Changing a minibinder against an EthD domain protein

Let's begin with the starting design, an 80-residue helical minibinder that rests mainly by its fourth helix on the helices and strands of its target, an EthD domain-containing protein from Gammaproteobacteria. Every structure and every statement about binding here comes from computation, and none from experiment.

Here is the target: MIKAISFIFKKPSLSQDQFIEHYENSHAPLARSILEFSHYERNHILNVYDDNPSCISIFKYSSEELLKKTQKILQDYPKDLKEDELKFMDFDKNYYHFVDEEILSIKKFKYKVFSKKEIHNDQLHGLSINKLTDQDKIIFEYGSELDLSTQFETNTVYFCRNYSS

And here is the starting binder: LAVFLEEARRLLREGDADELRRYLREAAADDDPDSEYQLSAEARRRIASYADKMGDEMDEDAAHDVQAFLNWVQLTFEGQ

This is the structural model for those sequences.
Amino acid sequence: MIKAISFIFKKPSLSQDQFIEHYENSHAPLARSILEFSHYERNHILNVYDDNPSCISIFKYSSEELLKKTQKILQDYPKDLKEDELKFMDFDKNYYHFVDEEILSIKKFKYKVFSKKEIHNDQLHGLSINKLTDQDKIIFEYGSELDLSTQFETNTVYFCRNYSS
Amino acid sequence: LAVFLEEARRLLREGDADELRRYLREAAADDDPDSEYQLSAEARRRIASYADKMGDEMDEDAAHDVQAFLNWVQLTFEGQ
């Protein structure tokens, strides 16, 4: 299983609610129709700060062959995908990493937390430890049953509403 | 590859198409096996080809194309 974690930036002209609406109603269905993957989820950030991403998306590929299909599609970038992205993303700020994932739990949660540092909080459930393949850095991934977004007021912790399909 | 992508994306965000094109050509021309870029011969060929077709302006449309290309390079050559 090959995993990529993407950091997606909203156009400054949109509210977070407008960004989420376009992402889930237009962009995610379009990406599913065009791209090849085994898993696609969007984690919309609820504790947004200036210069932060607005969404953390996860793609998983069950094989290198599946990843190569997406590579070929994106080599000649689909016009419909580009046109849609230009409507709501600040695309040149977007970035992603492949990760080596250590799975702690497969339990599904309404909320997820991504953090550059380990968090010790009884209300958070450890899901994955994600070691970046291109840097000596880790992204910790947690689940939450509760909306704890008001408890995180830092640029290093992303509290998210999970959307999977 | 990571050193190359980080600097290319920094230059992309600065919005100077000429500076980015020069950087891409410099990186593509570096065939030193000890290069900090650590680009394969195929990656270098693709980067050089892209640099030759870049326009002179970095409007939103062009910036999307550059980032899409850099994302494709990362997707295709990372872990090689």

Follow that fourth helix along. At its near end, the binder's E60 forms a salt bridge with target K11, while its D61 and D65 pair with target K82. Next, binder H64 nestles among target Y77, K82, L86 and F91, and binder Q67 lies against target F91 and D92. Farther on, the binder's W72 meets a target helix, its N71 and Q74 meet the strand residue Y96, and its L75 reaches target L67, T70, Q71 and F98. Just past the helix, binder E78 hydrogen-bonds to target T133, close to the target's similarly charged D134. The changes we look at are always in the binder.

1. In the event of R46E, predicted affinity for the target rises sharply. Position 46 is on the binder's third helix, where arginine only grazes target Q75, and glutamate does the same. Elsewhere, binder A63 loses its contact with target D92. These contacts don't explain the gain. Reversing the charge might help through longer-range electrostatics, but that is a guess. We carry R46E forward in the best design so far.

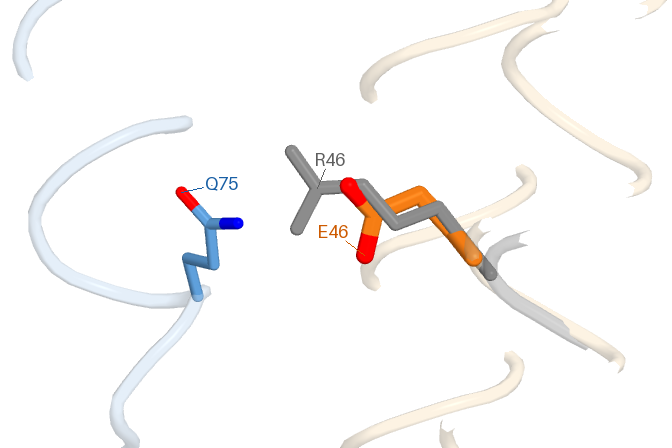
R46E beside target Q75, with the old side chain in gray, the new one in orange and the target in blue. In every panel, a dashed line is a polar contact in that particular model; some don't hold up in repeat predictions, and the text doesn't count them.

2. Assuming the binder acquires Q74I/E78N, the complex is expected to be less stable. Isoleucine at 74, on the fourth helix, still lies against target Y96, but it cannot make glutamine's hydrogen bond to that residue's backbone. Asparagine at 78 keeps the bond to target T133 and removes the negative charge near target D134. Meanwhile, binder L75 gains contact with target T70, and binder Q67 loses its bond to the backbone of target D92. The missing hydrogen bonds may outweigh the relief of repulsion, though we can't separate the two changes. We keep neither.

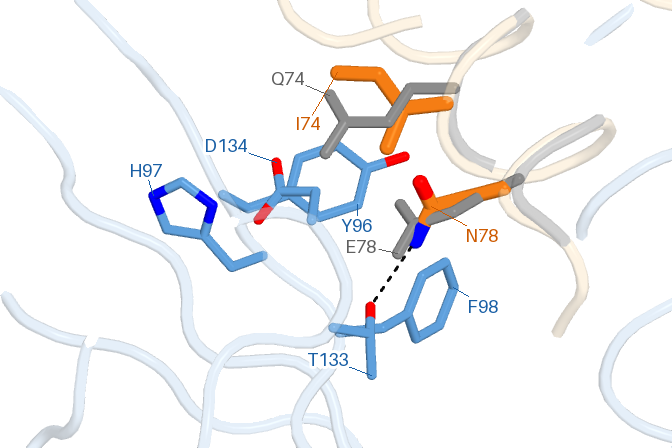
Q74I/E78N with target Y96, H97, F98, T133 and D134.

3. The D61E variant keeps about the same predicted affinity. Aspartate, near the start of the fourth helix, forms a salt bridge with target K82, whereas the longer glutamate only brushes target K82 and L86. So this bridge looks dispensable, perhaps because binder D65 also offers the lysine a partner. The best design so far stays as it is.

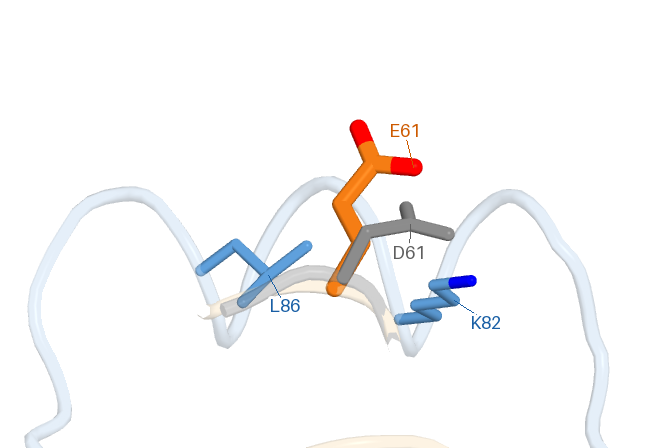
D61E with target K82 and L86.

4. If we introduce Q74R/L75W, we see far looser binding in the prediction. Before the changes, binder Q74 bonds to the backbone of target Y96, and binder L75 fits among target L67, Q71, Y96 and F98. Afterward, the binder can't be placed reliably, so we have no new contacts to read. Tryptophan may be too bulky for the leucine's space, arginine may be a poor substitute for glutamine, or both. We leave this pair behind.

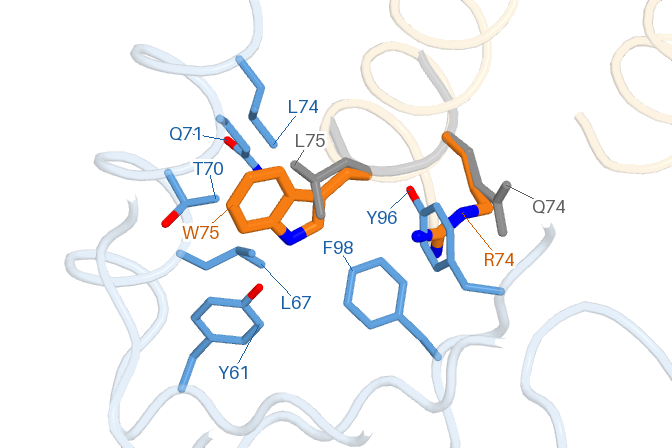
Q74R/L75W laid onto the earlier design's pose, with target Y61, L67, T70, Q71, L74, Y96 and F98.

5. Now take Q38N/G79L, and the computed verdict is a gain. Position 38 is in a binder loop and has no lasting contact with the target as either residue. Glycine 79, in the tail after the fourth helix, has none either, but leucine there settles against target F98 and T133. Binder L75 also picks up target T70. Extending the greasy contact around the phenylalanine is a plausible reason for the gain, although we haven't seen G79L alone. Both changes join R46E in the best design so far.

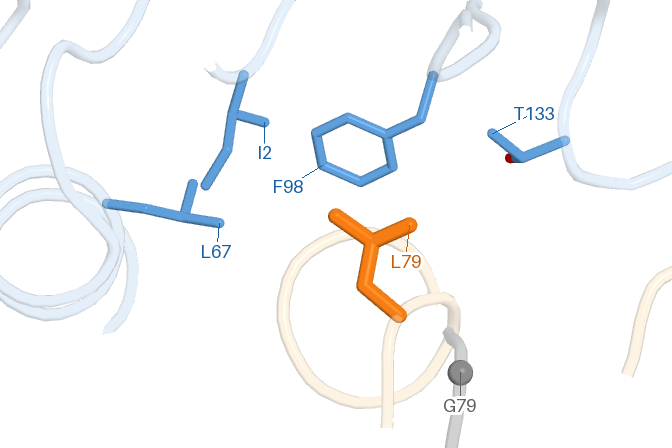
G79L with target I2, L67, F98 and T133.

6. If this binder is changed by D32S/D61E, it is predicted to bind about as strongly as before. Position 32, in a loop, makes no stable target contact as aspartate or serine. At 61, glutamate rests against target K82 without the salt bridge that aspartate makes. Again the bridge seems to matter little, and we adopt neither change.

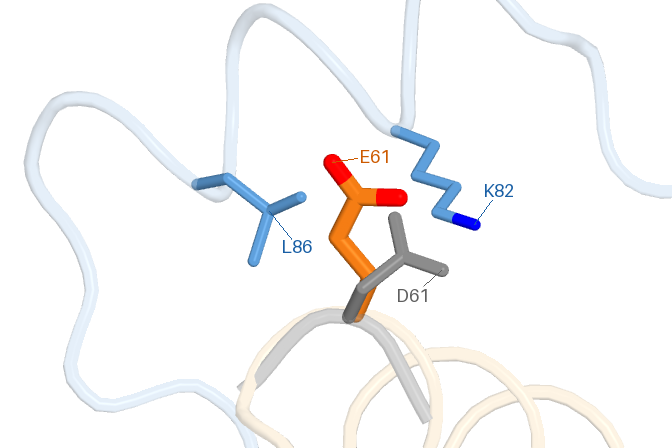
D61E with target K82 and L86.

7. In the event of W72Y/L79P, modelled affinity drops steeply. On the fourth helix, tryptophan 72 spreads across target Q71, L74 and Q75 and donates a hydrogen bond to the backbone of target Q71. The smaller tyrosine touches and bonds to only target Q75. Proline at 79 hardly reaches target F98 and T133, and binder E78, which by now leans on F98, loses that contact. Binder Q80 finds target I2 and L67, apparently without making up the difference. Both positions give up packing, so either could be responsible, and we keep W72 and L79.

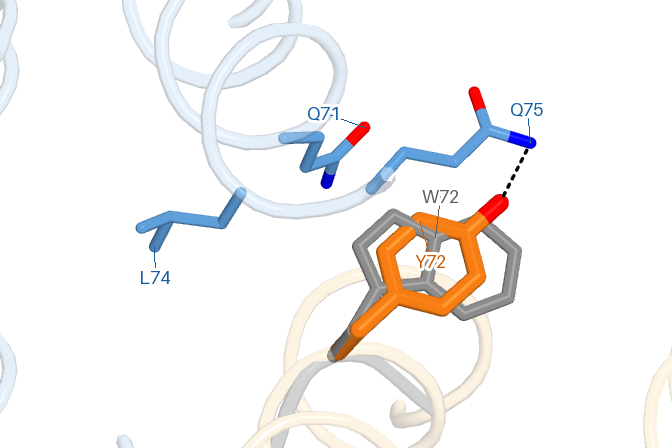
W72Y with target Q71, L74 and Q75.

8. Assuming the binder acquires D61E alone, now alongside Q38N/G79L, the modelled complex is about as stable as before. The salt bridge to target K82 once more gives way to simple contact with that lysine. Either acidic side chain seems to serve here, and we stay with aspartate.

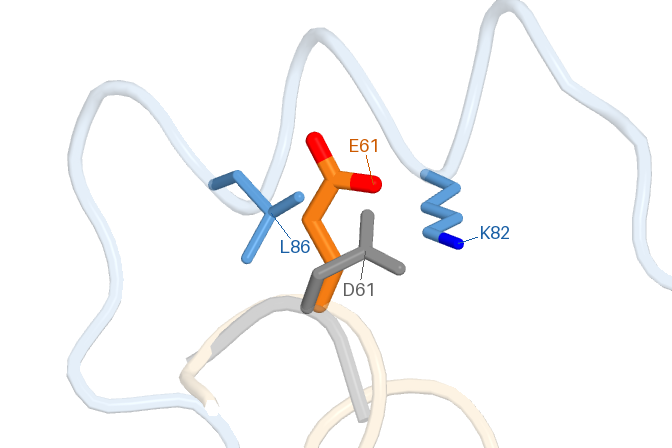
D61E with target K82 and L86.

9. The D32S variant holds its computed affinity at roughly the same level. Neither residue at this loop position engages the target, which fits the lack of an effect. Removing this negative charge offers no clear benefit, so D32 remains.

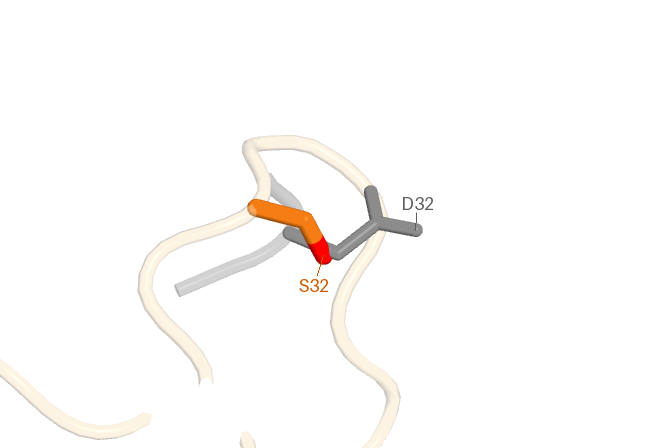
D32S, with no target residue close enough to be drawn.

10. If we introduce Q74E, the prediction is much looser binding. This is an instructive one, because the shape hardly changes and glutamate still lies against target Y96. But glutamine's amide can donate a hydrogen bond, and a carboxylate cannot. The bond to the backbone of Y96 disappears, a negative charge arrives near target D134, and binder L75 loses touch with target T70. The lost bond and the repulsion probably both contribute, and the isoleucine in design 2 lacks the same bond. We keep Q74.

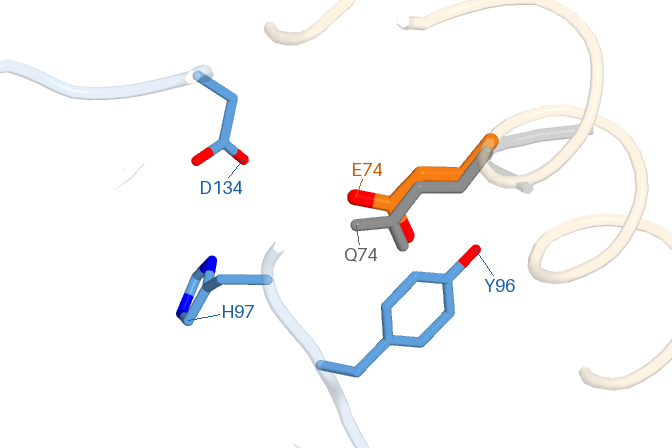
Q74E with target Y96, H97 and D134.

11. Take D32S/Y50F, and the computed verdict is neutral. Phenylalanine removes a hydroxyl from the binder's third helix, but neither position 50 nor loop position 32 has a persistent target contact, before or after. That fits the result, and we take neither forward.

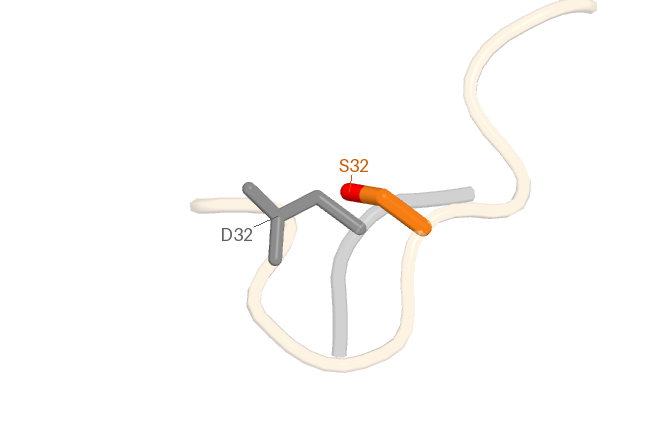
D32S, with no target residue near enough to appear.

12. If this binder is changed by H64Y/Q67G, it is expected to bind far less strongly. Tyrosine at 64 preserves histidine's packing against target Y77, K82, L86 and F91 and its hydrogen bond to target E85, and even adds a bond to Y77. Glycine at 67, however, gives up glutamine's packing on target D92 and its bonds to the backbone of target D92 and N94, and scarcely touches target F91. Binder L12 loses D92 as well. Glycine also tends to destabilize a helix, so Q67G is the likelier cause, though this pair can't tell us what tyrosine does alone. Both are set aside.

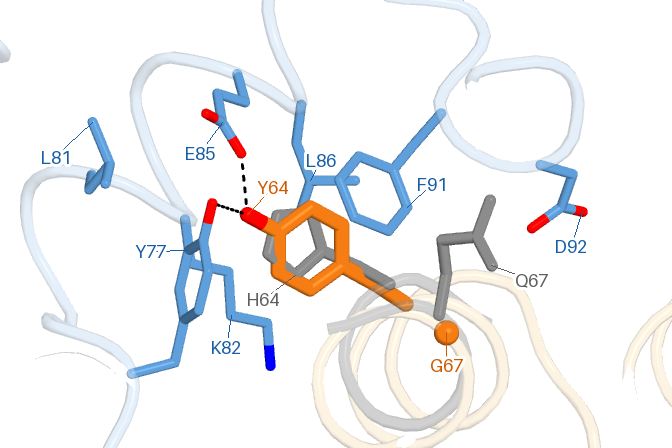
H64Y/Q67G with target Y77, L81, K82, E85, L86, F91 and D92.

13. In the event of E78D/L79F, predicted affinity falls a long way. In the binder's tail, the shorter aspartate loses glutamate's contact with target F98 while keeping a negative charge near target D134. Phenylalanine at 79 still touches F98, but leaves target T133 for target I2, E64 and L67. Notice that reaching more residues need not mean a better fit. The ring may be poorly accommodated, or aspartate may keep the repulsion without the packing. We retain E78 and L79.

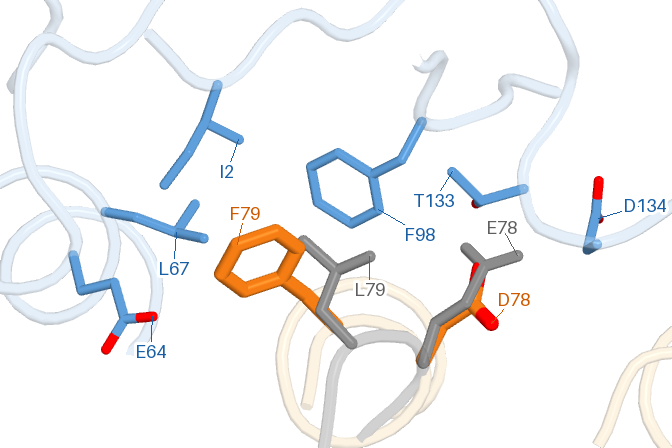
E78D/L79F with target I2, E64, L67, F98, T133 and D134.

14. Assuming the binder acquires H64R/E78K, the complex is predicted to be far less stable. You might expect the positive charges to suit target E85 and D134, which lie near binder H64 and E78 respectively. Yet no trustworthy bound arrangement emerges, so we can't inspect new contacts. One possibility is that arginine fits poorly where histidine's compact ring sits, and brings its charge close to target K82. The lysine's share is unknown, and neither change is kept.

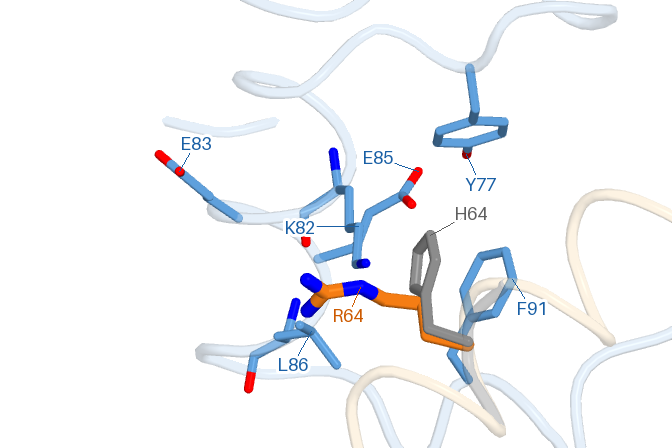
H64R laid onto the earlier design's pose, with target Y77, K82, E83, E85, L86 and F91.

15. The K53R variant keeps essentially the same predicted affinity. This swap preserves a positive charge on the binder's third helix, and neither side chain makes a lasting target contact. The best design so far is unchanged.

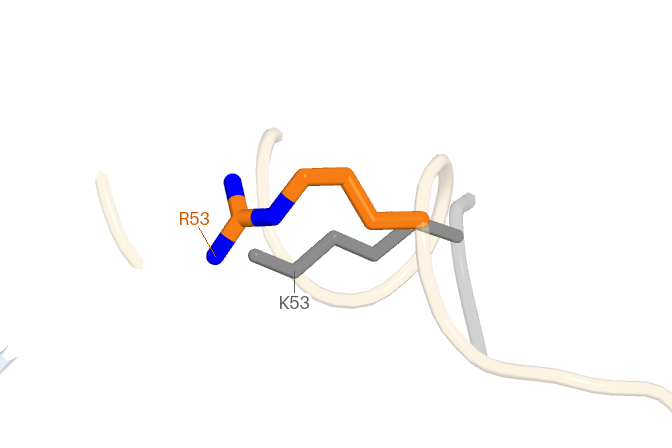
K53R, with no target residue close enough to be drawn.

The best design overall, then, is the one from design 5, carrying Q38N/R46E/G79L. Its predicted binding is far better than the starting design's, and its interface is modelled with confidence.

Here is its sequence: LAVFLEEARRLLREGDADELRRYLREAAADDDPDSEYNLSAEARREIASYADKMGDEMDEDAAHDVQAFLNWVQLTFELQ

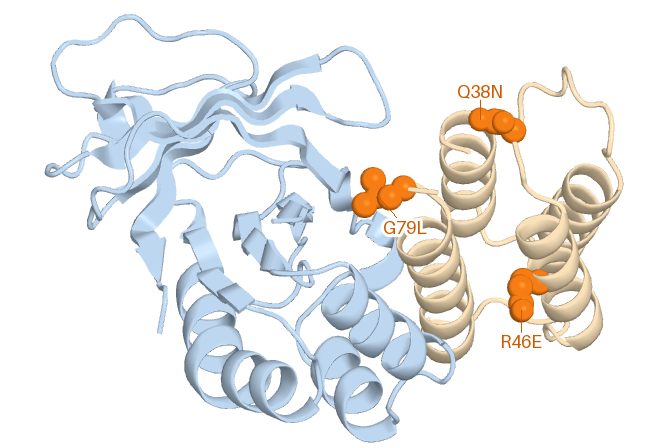
The whole final complex, with the target in pale blue, the binder in pale orange and the side chains that differ from the start as orange spheres.

So what does this target want? The predictions favor a binder whose fourth helix combines close packing with hydrogen bonds to the target's backbone. The clearest case is binder position 74, where a neutral glutamine can bond to target Y96. With less certainty, because these positions change only in pairs, they favor a ring such as histidine at 64 beside target Y77 and F91, glutamine at 67 for the target's D92 and N94 backbone, tryptophan at 72 across the target helix, and leucines at 75 and 79 against target F98, with glutamate kept at 78.

They also strongly favor glutamate over arginine at binder position 46, for reasons the contacts don't reveal. Binder E60 and D65 supply salt bridges to target K11 and K82 but are never tested, while position 61 accepts either acid, and the changes at 32, 50 and 53 make little difference. Above all, the predictions argue against a negative charge at 74, near target D134. They also suggest avoiding combinations that strip the side chain from 67, shrink 72, enlarge the leucines, put proline at 79, or place positive charges at both 64 and 78.